# Substitutions in a minibinder against a NIPSNAP domain-containing protein

The target is a NIPSNAP domain-containing protein from Alkalihalobacillus.

Target sequence: MTKELQIFMEYKVKQEMIEEYEKLMSSILQQLEVLGATDINWFVASDQPYLYVEMFKVETHRQYEEIKQIRQSTSEPIFGKMIPLIEGGEKKIHCWAFERKE

Starting binder sequence: SLEELREALDRLEELLEEAAKEFTPEIRREIIETMRRIRELVKDGDPKLGKLAKLQIKQARQANNKYAVPIARAMLERVRRYLEEREAAEAAAQ

The two are predicted to dock like this:
Amino acid sequence: MTKELQIFMEYKVKQEMIEEYEKLMSSILQQLEVLGATDINWFVASDQPYLYVEMFKVETHRQYEEIKQIRQSTSEPIFGKMIPLIEGGEKKIHCWAFERKE
Amino acid sequence: SLEELREALDRLEELLEEAAKEFTPEIRREIIETMRRIRELVKDGDPKLGKLAKLQIKQARQANNKYAVPIARAMLERVRRYLEEREAAEAAAQ
Repeated sequence: MTKELQIFMEYKVKQEMIEEYEKLMSSILQQLEVLGATDINWFVASDQPYLYVEMFKVETHRQYEEIKQIRQSTSEPIFGKMIPLIEGGEKKIHCWAFERKE
Repeated sequence: SLEELREALDRLEELLEEAAKEFTPEIRREIIETMRRIRELVKDGDPKLGKLAKLQIKQARQANNKYAVPIARAMLERVRRYLEEREAAEAAAQ
């Protein structure tokens, strides 16, 4: 049985787009749930301006790869709206998967 | 019944394998129909799962093929876990 994966998504939001980004995020988080994510959390860095992190779990490596690819797609109806708000665009939406060690 | 749920999950998996080979409008329609059947089989036993399934069906219907498949797979994986938990609970109760 493959272990559940802990996912981190990290990006910087353009300073002038913070309000629009935060208004969009309820839709973003719901779409993550639709794609199979659980334990979804949303953070802003306490000491790095405009740096946001999403943390969530997925059950399989395939789901991780699917979400990673979809989050970089400018044509996706919900996630694509976020990309113009991100400093550096889709190339700067970083995503990692980790397995729990205990 | 849990047997009907297992059959529906197996069918969805077959359809997703066929979609990986050739994603036709017919296969898409069958995926959506199977997702609806799965929701009907789980909504009374786990209302939160039923609500998520309803949203997944709505979004899969509206999505292009590229995005509909990941949504259907998310339902498959989540409901398969639910089925495993229910089967274990029934075995323990007997």

All structures and outcomes here are computed predictions, and none has been checked by experiment.

## Y67→S

The substitution Y67→S, in the binder's fourth helix, ranks worse than the starting sequence, which remains the working design. The tyrosine lies against target I70, E76 and P77 and hydrogen-bonds to target S73 and S75, whereas serine only grazes E76. Serine keeps a hydroxyl but probably lacks the reach and surface of the ring.

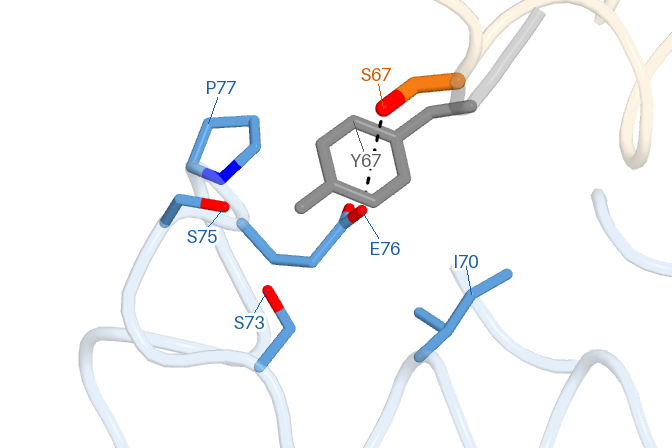
Binder Y67→S, with the old side chain in gray, the new one in orange, and target I70, S73, S75, E76 and P77 in blue. These views use one predicted model apiece and draw its polar contacts as dashes; a bond that most other predictions lack is treated as absent in the text.

## Y67→G and E77→D

Computed binding goes down when Y67→G is paired with E77→D on the same helix. Glycine makes no lasting contact with the target, and aspartate only brushes target T60 and Q63, where glutamate rests against Q63. Both sites lose contact, so the cost cannot be assigned to either alone.

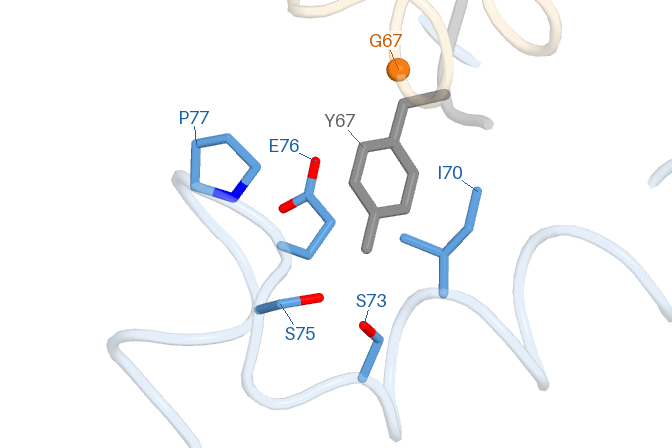
Binder Y67→G beside target I70, S73, S75, E76 and P77.

## R73→K

The predicted effect of R73→K, also in helix 4, is negative. Lysine keeps the salt bridge to target E66 and stays near the like charge of target R62, but loses arginine's packing against R62. That packing may be what the flat guanidinium group adds beyond charge. A new hydrogen bond from binder E77 to target Q63 does not compensate.

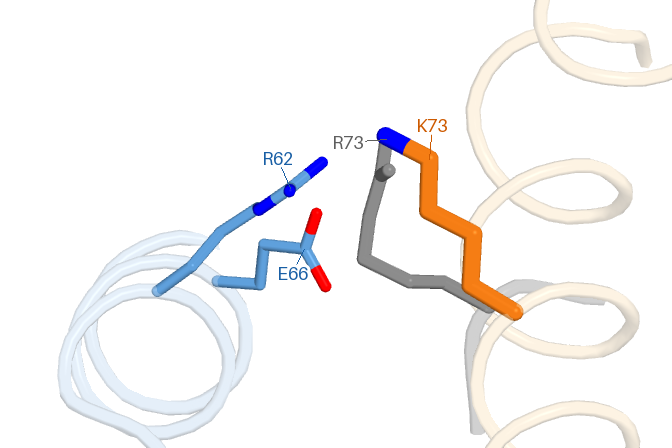
Binder R73→K with target R62 and E66.

## G50→A

The mutant G50→A, in helix 3, ranks about level with the working design and is not kept. Neither residue has a persistent contact with the target. Alanine generally suits a helix better than glycine, but no such benefit shows in the ranking.

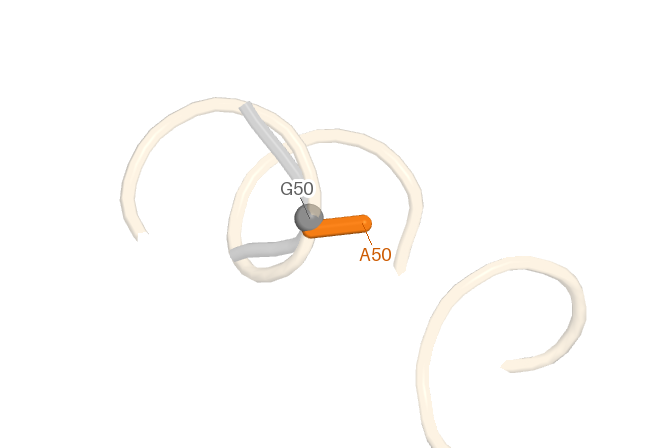
Binder G50→A, with no target residue near enough to be drawn.

## L52→K

With L52→K in helix 3, the design is expected to be a weaker binder. Leucine sits against target E33, while lysine only skims target E33 and T38. Despite the opposite charges, no salt bridge to E33 appears, which suggests that close packing is given up for little in return.

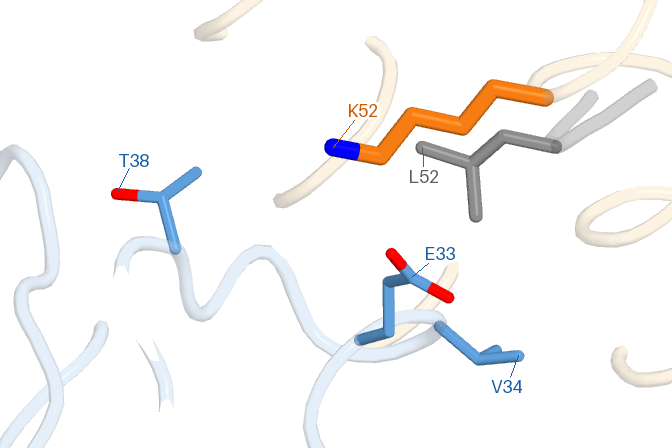
Binder L52→K near target E33, V34 and T38.

## R81→H

R81→H, in helix 4, leaves computed binding essentially unchanged, and arginine is retained. Arginine lies against target E59 and forms a salt bridge with it, whereas histidine has no stable partner on the target. This ion pair seems to contribute little in the current design.

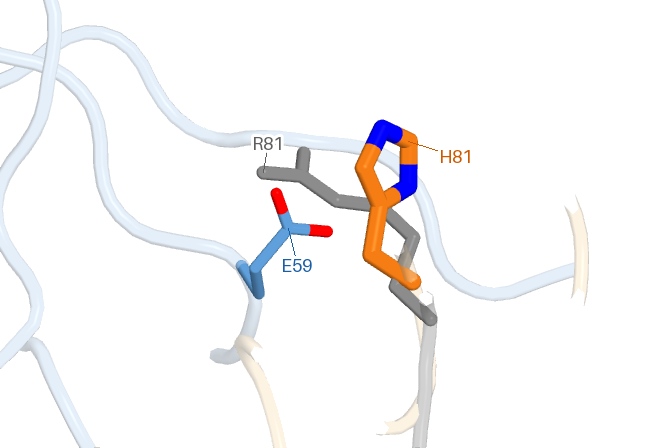
Binder R81→H with target E59.

## L52→Y

The L52→Y mutant ranks far lower than the working design. Leucine's contact with target E33 has no counterpart to examine, because the mutant cannot be placed reliably on the target. The aromatic ring may be too bulky for this site.

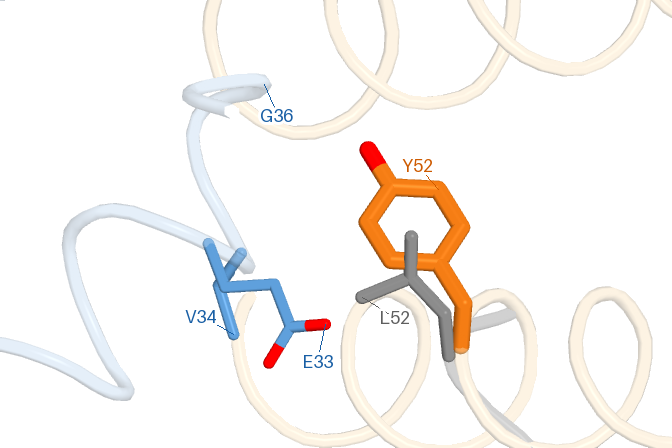
Binder L52→Y, overlaid on the earlier design's pose, with target E33, V34 and G36.

## E77→T

Computed binding goes up with E77→T, and this mutant becomes the working design. Glutamate packs against target Q63, whereas threonine packs against target E59. Removing a negative charge near E59 might help, although the contacts alone do not establish the cause.

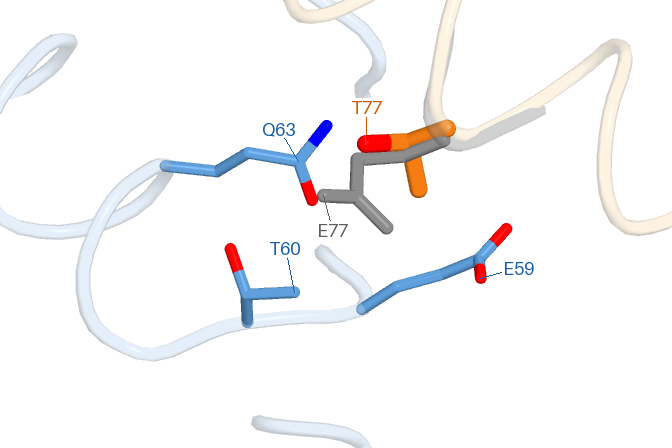
Binder E77→T among target E59, T60 and Q63.

## A74→G

A74→G, in helix 4, ranks higher and is carried forward with T77. Alanine presses on target L35, while glycine lies only lightly against target V34, L35, G36 and Q63. Nearby, binder R73 gains packing with target Q63 and E66, and binder T77 gains a hydrogen bond to Q63. Losing the methyl group plausibly lets the helix settle so that its neighbours engage more fully.

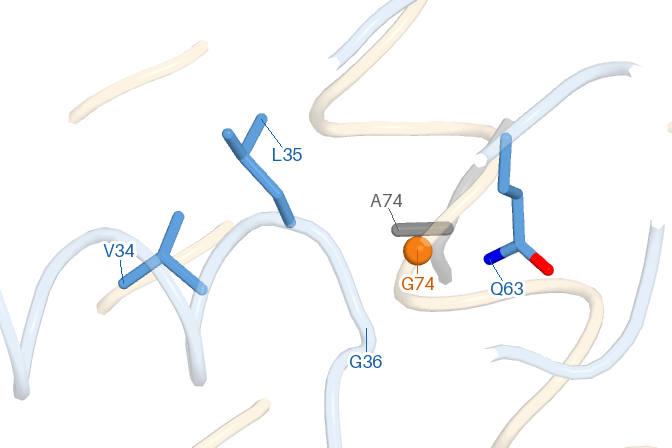
Binder A74→G facing target V34, L35, G36 and Q63.

## P70→A and T77→E

Together, P70→A and T77→E in helix 4 have a positive predicted effect, and both enter the working design. Proline rests on target E66 and I70, whereas alanine makes only glancing contact with these and with target L35. The restored glutamate gives up threonine's hydrogen bond to target Q63 but lies along target T60 as well as E59 and Q63.

The surrounding interface also shifts. Binder Y67 trades its hydrogen bonds to target S73 and S75 for a bond to target Q31 and gains packing with L35, while binder N64, in a loop, now hydrogen-bonds to target E76. Replacing the rigid proline may permit this rearrangement, but neither substitution is tested alone in this background.

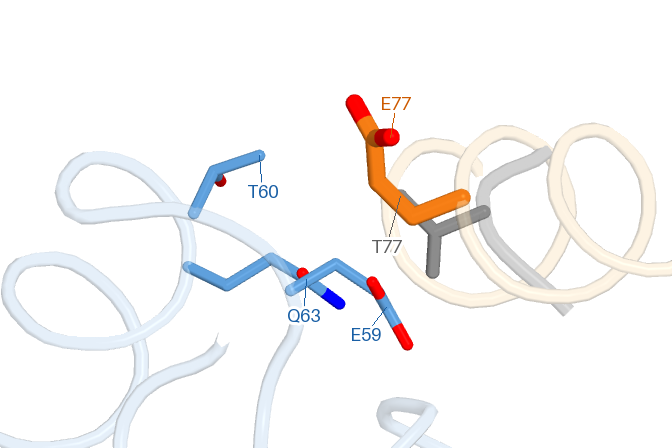
Binder T77→E with target E59, T60 and Q63.

## L55→E

L55→E, in helix 3, makes no appreciable difference to the ranking and is not adopted. Leucine packs against target Q30 and V34, which glutamate hardly reaches. The position appears tolerant, since neither the looser contact nor the added charge carries a clear cost.

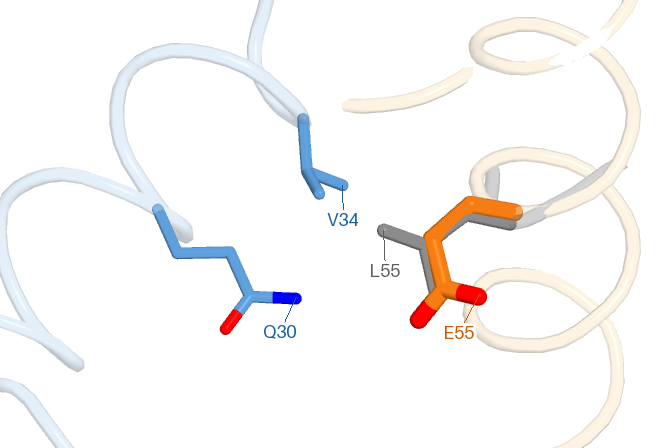
Binder L55→E beside target Q30 and V34.

## Y67→I

The Y67→I mutant ranks lower than the working design. Tyrosine now hydrogen-bonds to target Q31 and nestles against target L35, I70 and F79. Isoleucine meets only target I70 and E76, and the bond from binder N64 to E76 disappears. Hydrophobic character alone seems insufficient without tyrosine's reach and polar tip.

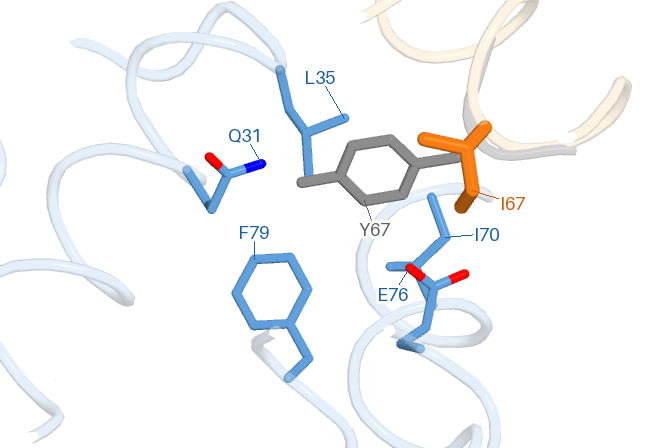
Binder Y67→I with target Q31, L35, I70, E76 and F79.

## Q56→R and R81→K

Combining Q56→R in helix 3 with R81→K in helix 4 sends computed binding sharply down. Arginine at 56 keeps glutamine's packing and backbone hydrogen bond with target V34 and adds a bond to the backbone of target E33. Binder R81 by now forms salt bridges with target E4 and E59, and lysine holds only E59.

Elsewhere, binder L52 loses its packing with target E33, binder L55 its packing with target V34, and binder Q59 its hydrogen bond to target Q31. This pattern suggests a displaced helix 3, though the share of each substitution is unresolved.

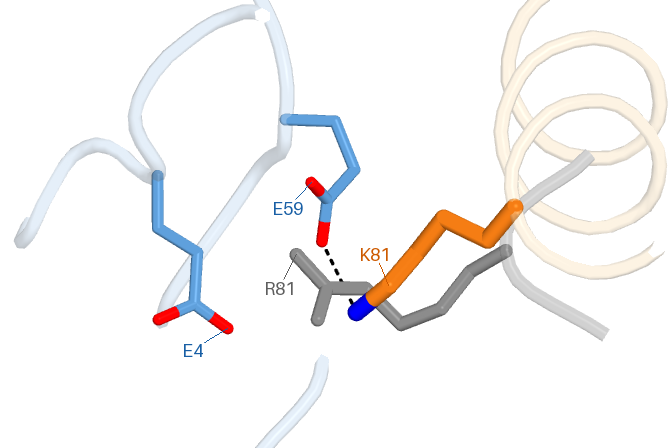
Binder R81→K with target E4 and E59.

## Y67→R

Y67→R is expected to give a much weaker binder. The mutant has no dependable modelled position, so what replaces tyrosine's contacts with target Q31, L35, I70 and F79 is unknown. A charged side chain is probably a poor match for this largely nonpolar patch.

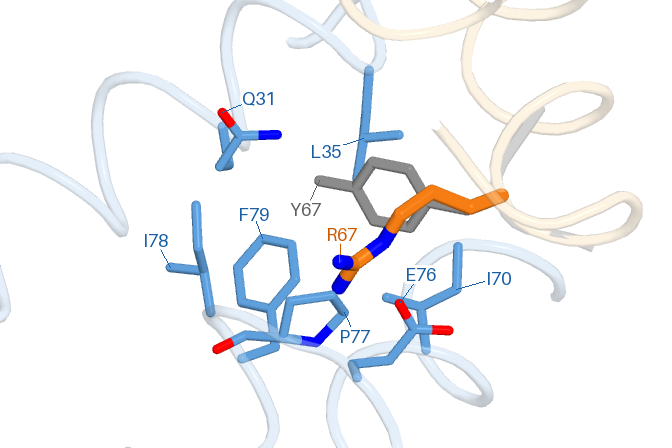
Binder Y67→R, superimposed on the earlier design's pose, with target residues including Q31, L35, I70 and F79.

## A70→V

The predicted effect of A70→V is negative. Valine packs against target E66 and I70, which alanine only grazes, but other contacts give way: binder N64 loses its hydrogen bond to target E76, binder Y67 leaves target F79, and binder R78 leaves target G36. The branched side chain may act as a wedge, gaining local contact at the expense of the wider fit.

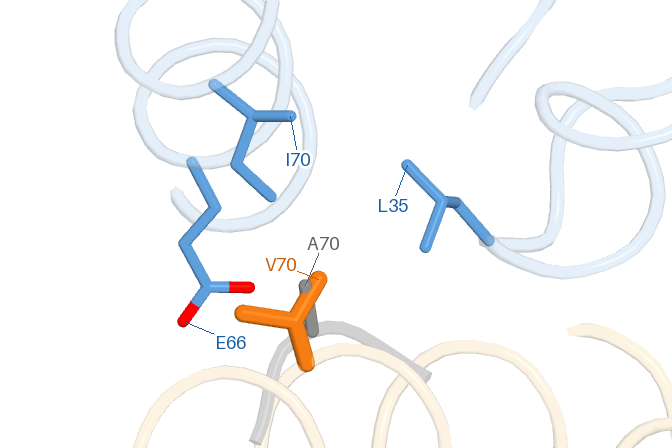
Binder A70→V facing target L35, E66 and I70.

## Y67→Q and E77→S

The double mutant carrying Y67→Q and E77→S ranks far worse. In the working design, the tyrosine engages target Q31, L35, I70 and F79, and the glutamate lies along target E59, T60 and Q63. The mutant's placement is too uncertain for its contacts to explain the loss or to separate the substitutions.

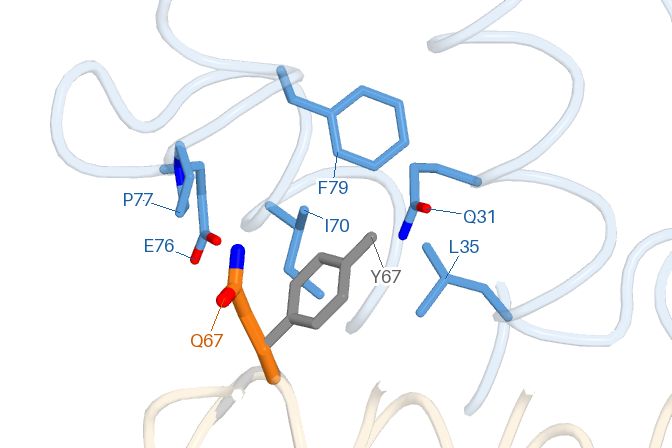
Binder Y67→Q, laid over the earlier design's pose, with target residues including Q31, L35, I70 and F79.

## Y67→W

Computed binding falls steeply with Y67→W. Tryptophan preserves the packing against target L35, I70 and F79 and adds target E76, yet it makes no hydrogen bond to target Q31, and binder N64 loses its bond to E76. The larger ring apparently cannot reproduce tyrosine's polar geometry. Isoleucine loses the same bonds at a smaller cost, so they do not fully explain the size of the drop.

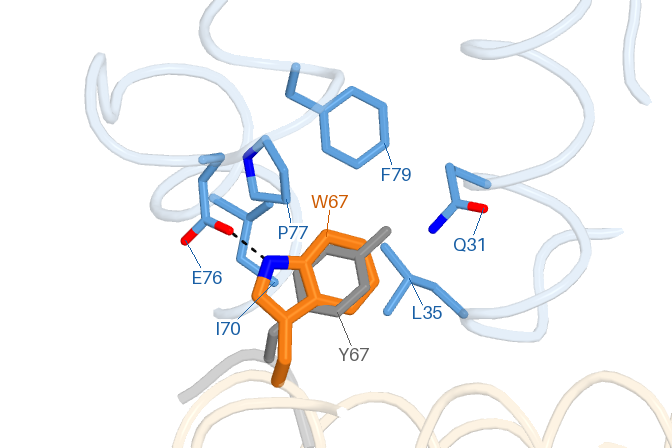
Binder Y67→W among target Q31, L35, I70, E76, P77 and F79.

## E77→D

On its own, E77→D ranks worse, and glutamate stays. Aspartate keeps the packing with target E59, T60 and Q63 and adds a hydrogen bond to T60, while binder R81 gains packing against E59. These contacts do not account for the decline.

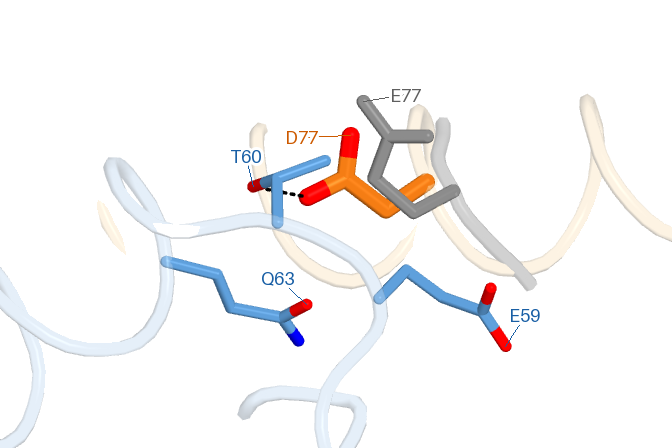
Binder E77→D with target E59, T60 and Q63.

## The resulting design and what the target favors

The best design overall carries P70→A and A74→G, with position 77 returned to its original glutamate. It ranks far higher than the starting sequence, and its interface is predicted with confidence.

Final binder sequence: SLEELREALDRLEELLEEAAKEFTPEIRREIIETMRRIRELVKDGDPKLGKLAKLQIKQARQANNKYAVAIARGMLERVRRYLEEREAAEAAAQ

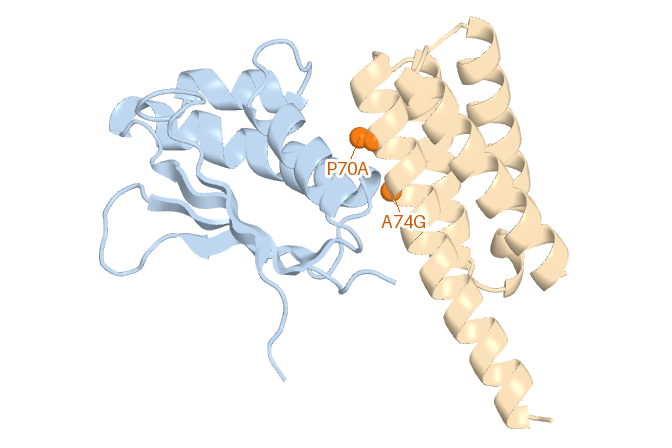
The whole final complex, with the target in pale blue, the binder in pale orange, and side chains that differ from the start as orange spheres.

The predictions favor a binder that lays helices 3 and 4 across the target surface around V34, L35 and I70. The clearest preference is for tyrosine at binder position 67, with its ring against target L35, I70 and F79 and a hydrogen bond to target Q31. Every mutant that replaces it ranks lower. Small residues are favored nearby, alanine at binder position 70 and glycine at 74, probably because they leave room for their neighbours to reach the target.

Further along helix 4, arginine is preferred to lysine at 73, where it pairs with target E66 and packs against target R62. Binder position 77 accepts threonine or glutamate in the backgrounds tested, while aspartate is disfavored. On helix 3, leucine is preferred at 52, against target E33. Binder Q56 and Q59 supply hydrogen bonds to the target's V34 backbone and Q31, respectively, although neither is varied alone. Binder positions 50, 55 and 81 tolerate the single substitutions tried.

The predictions argue against valine at binder position 70, lysine or tyrosine at 52, and the pairing of Q56→R with R81→K. More generally, they favor side chains that preserve the fit of both helices over those that add a local contact while loosening others.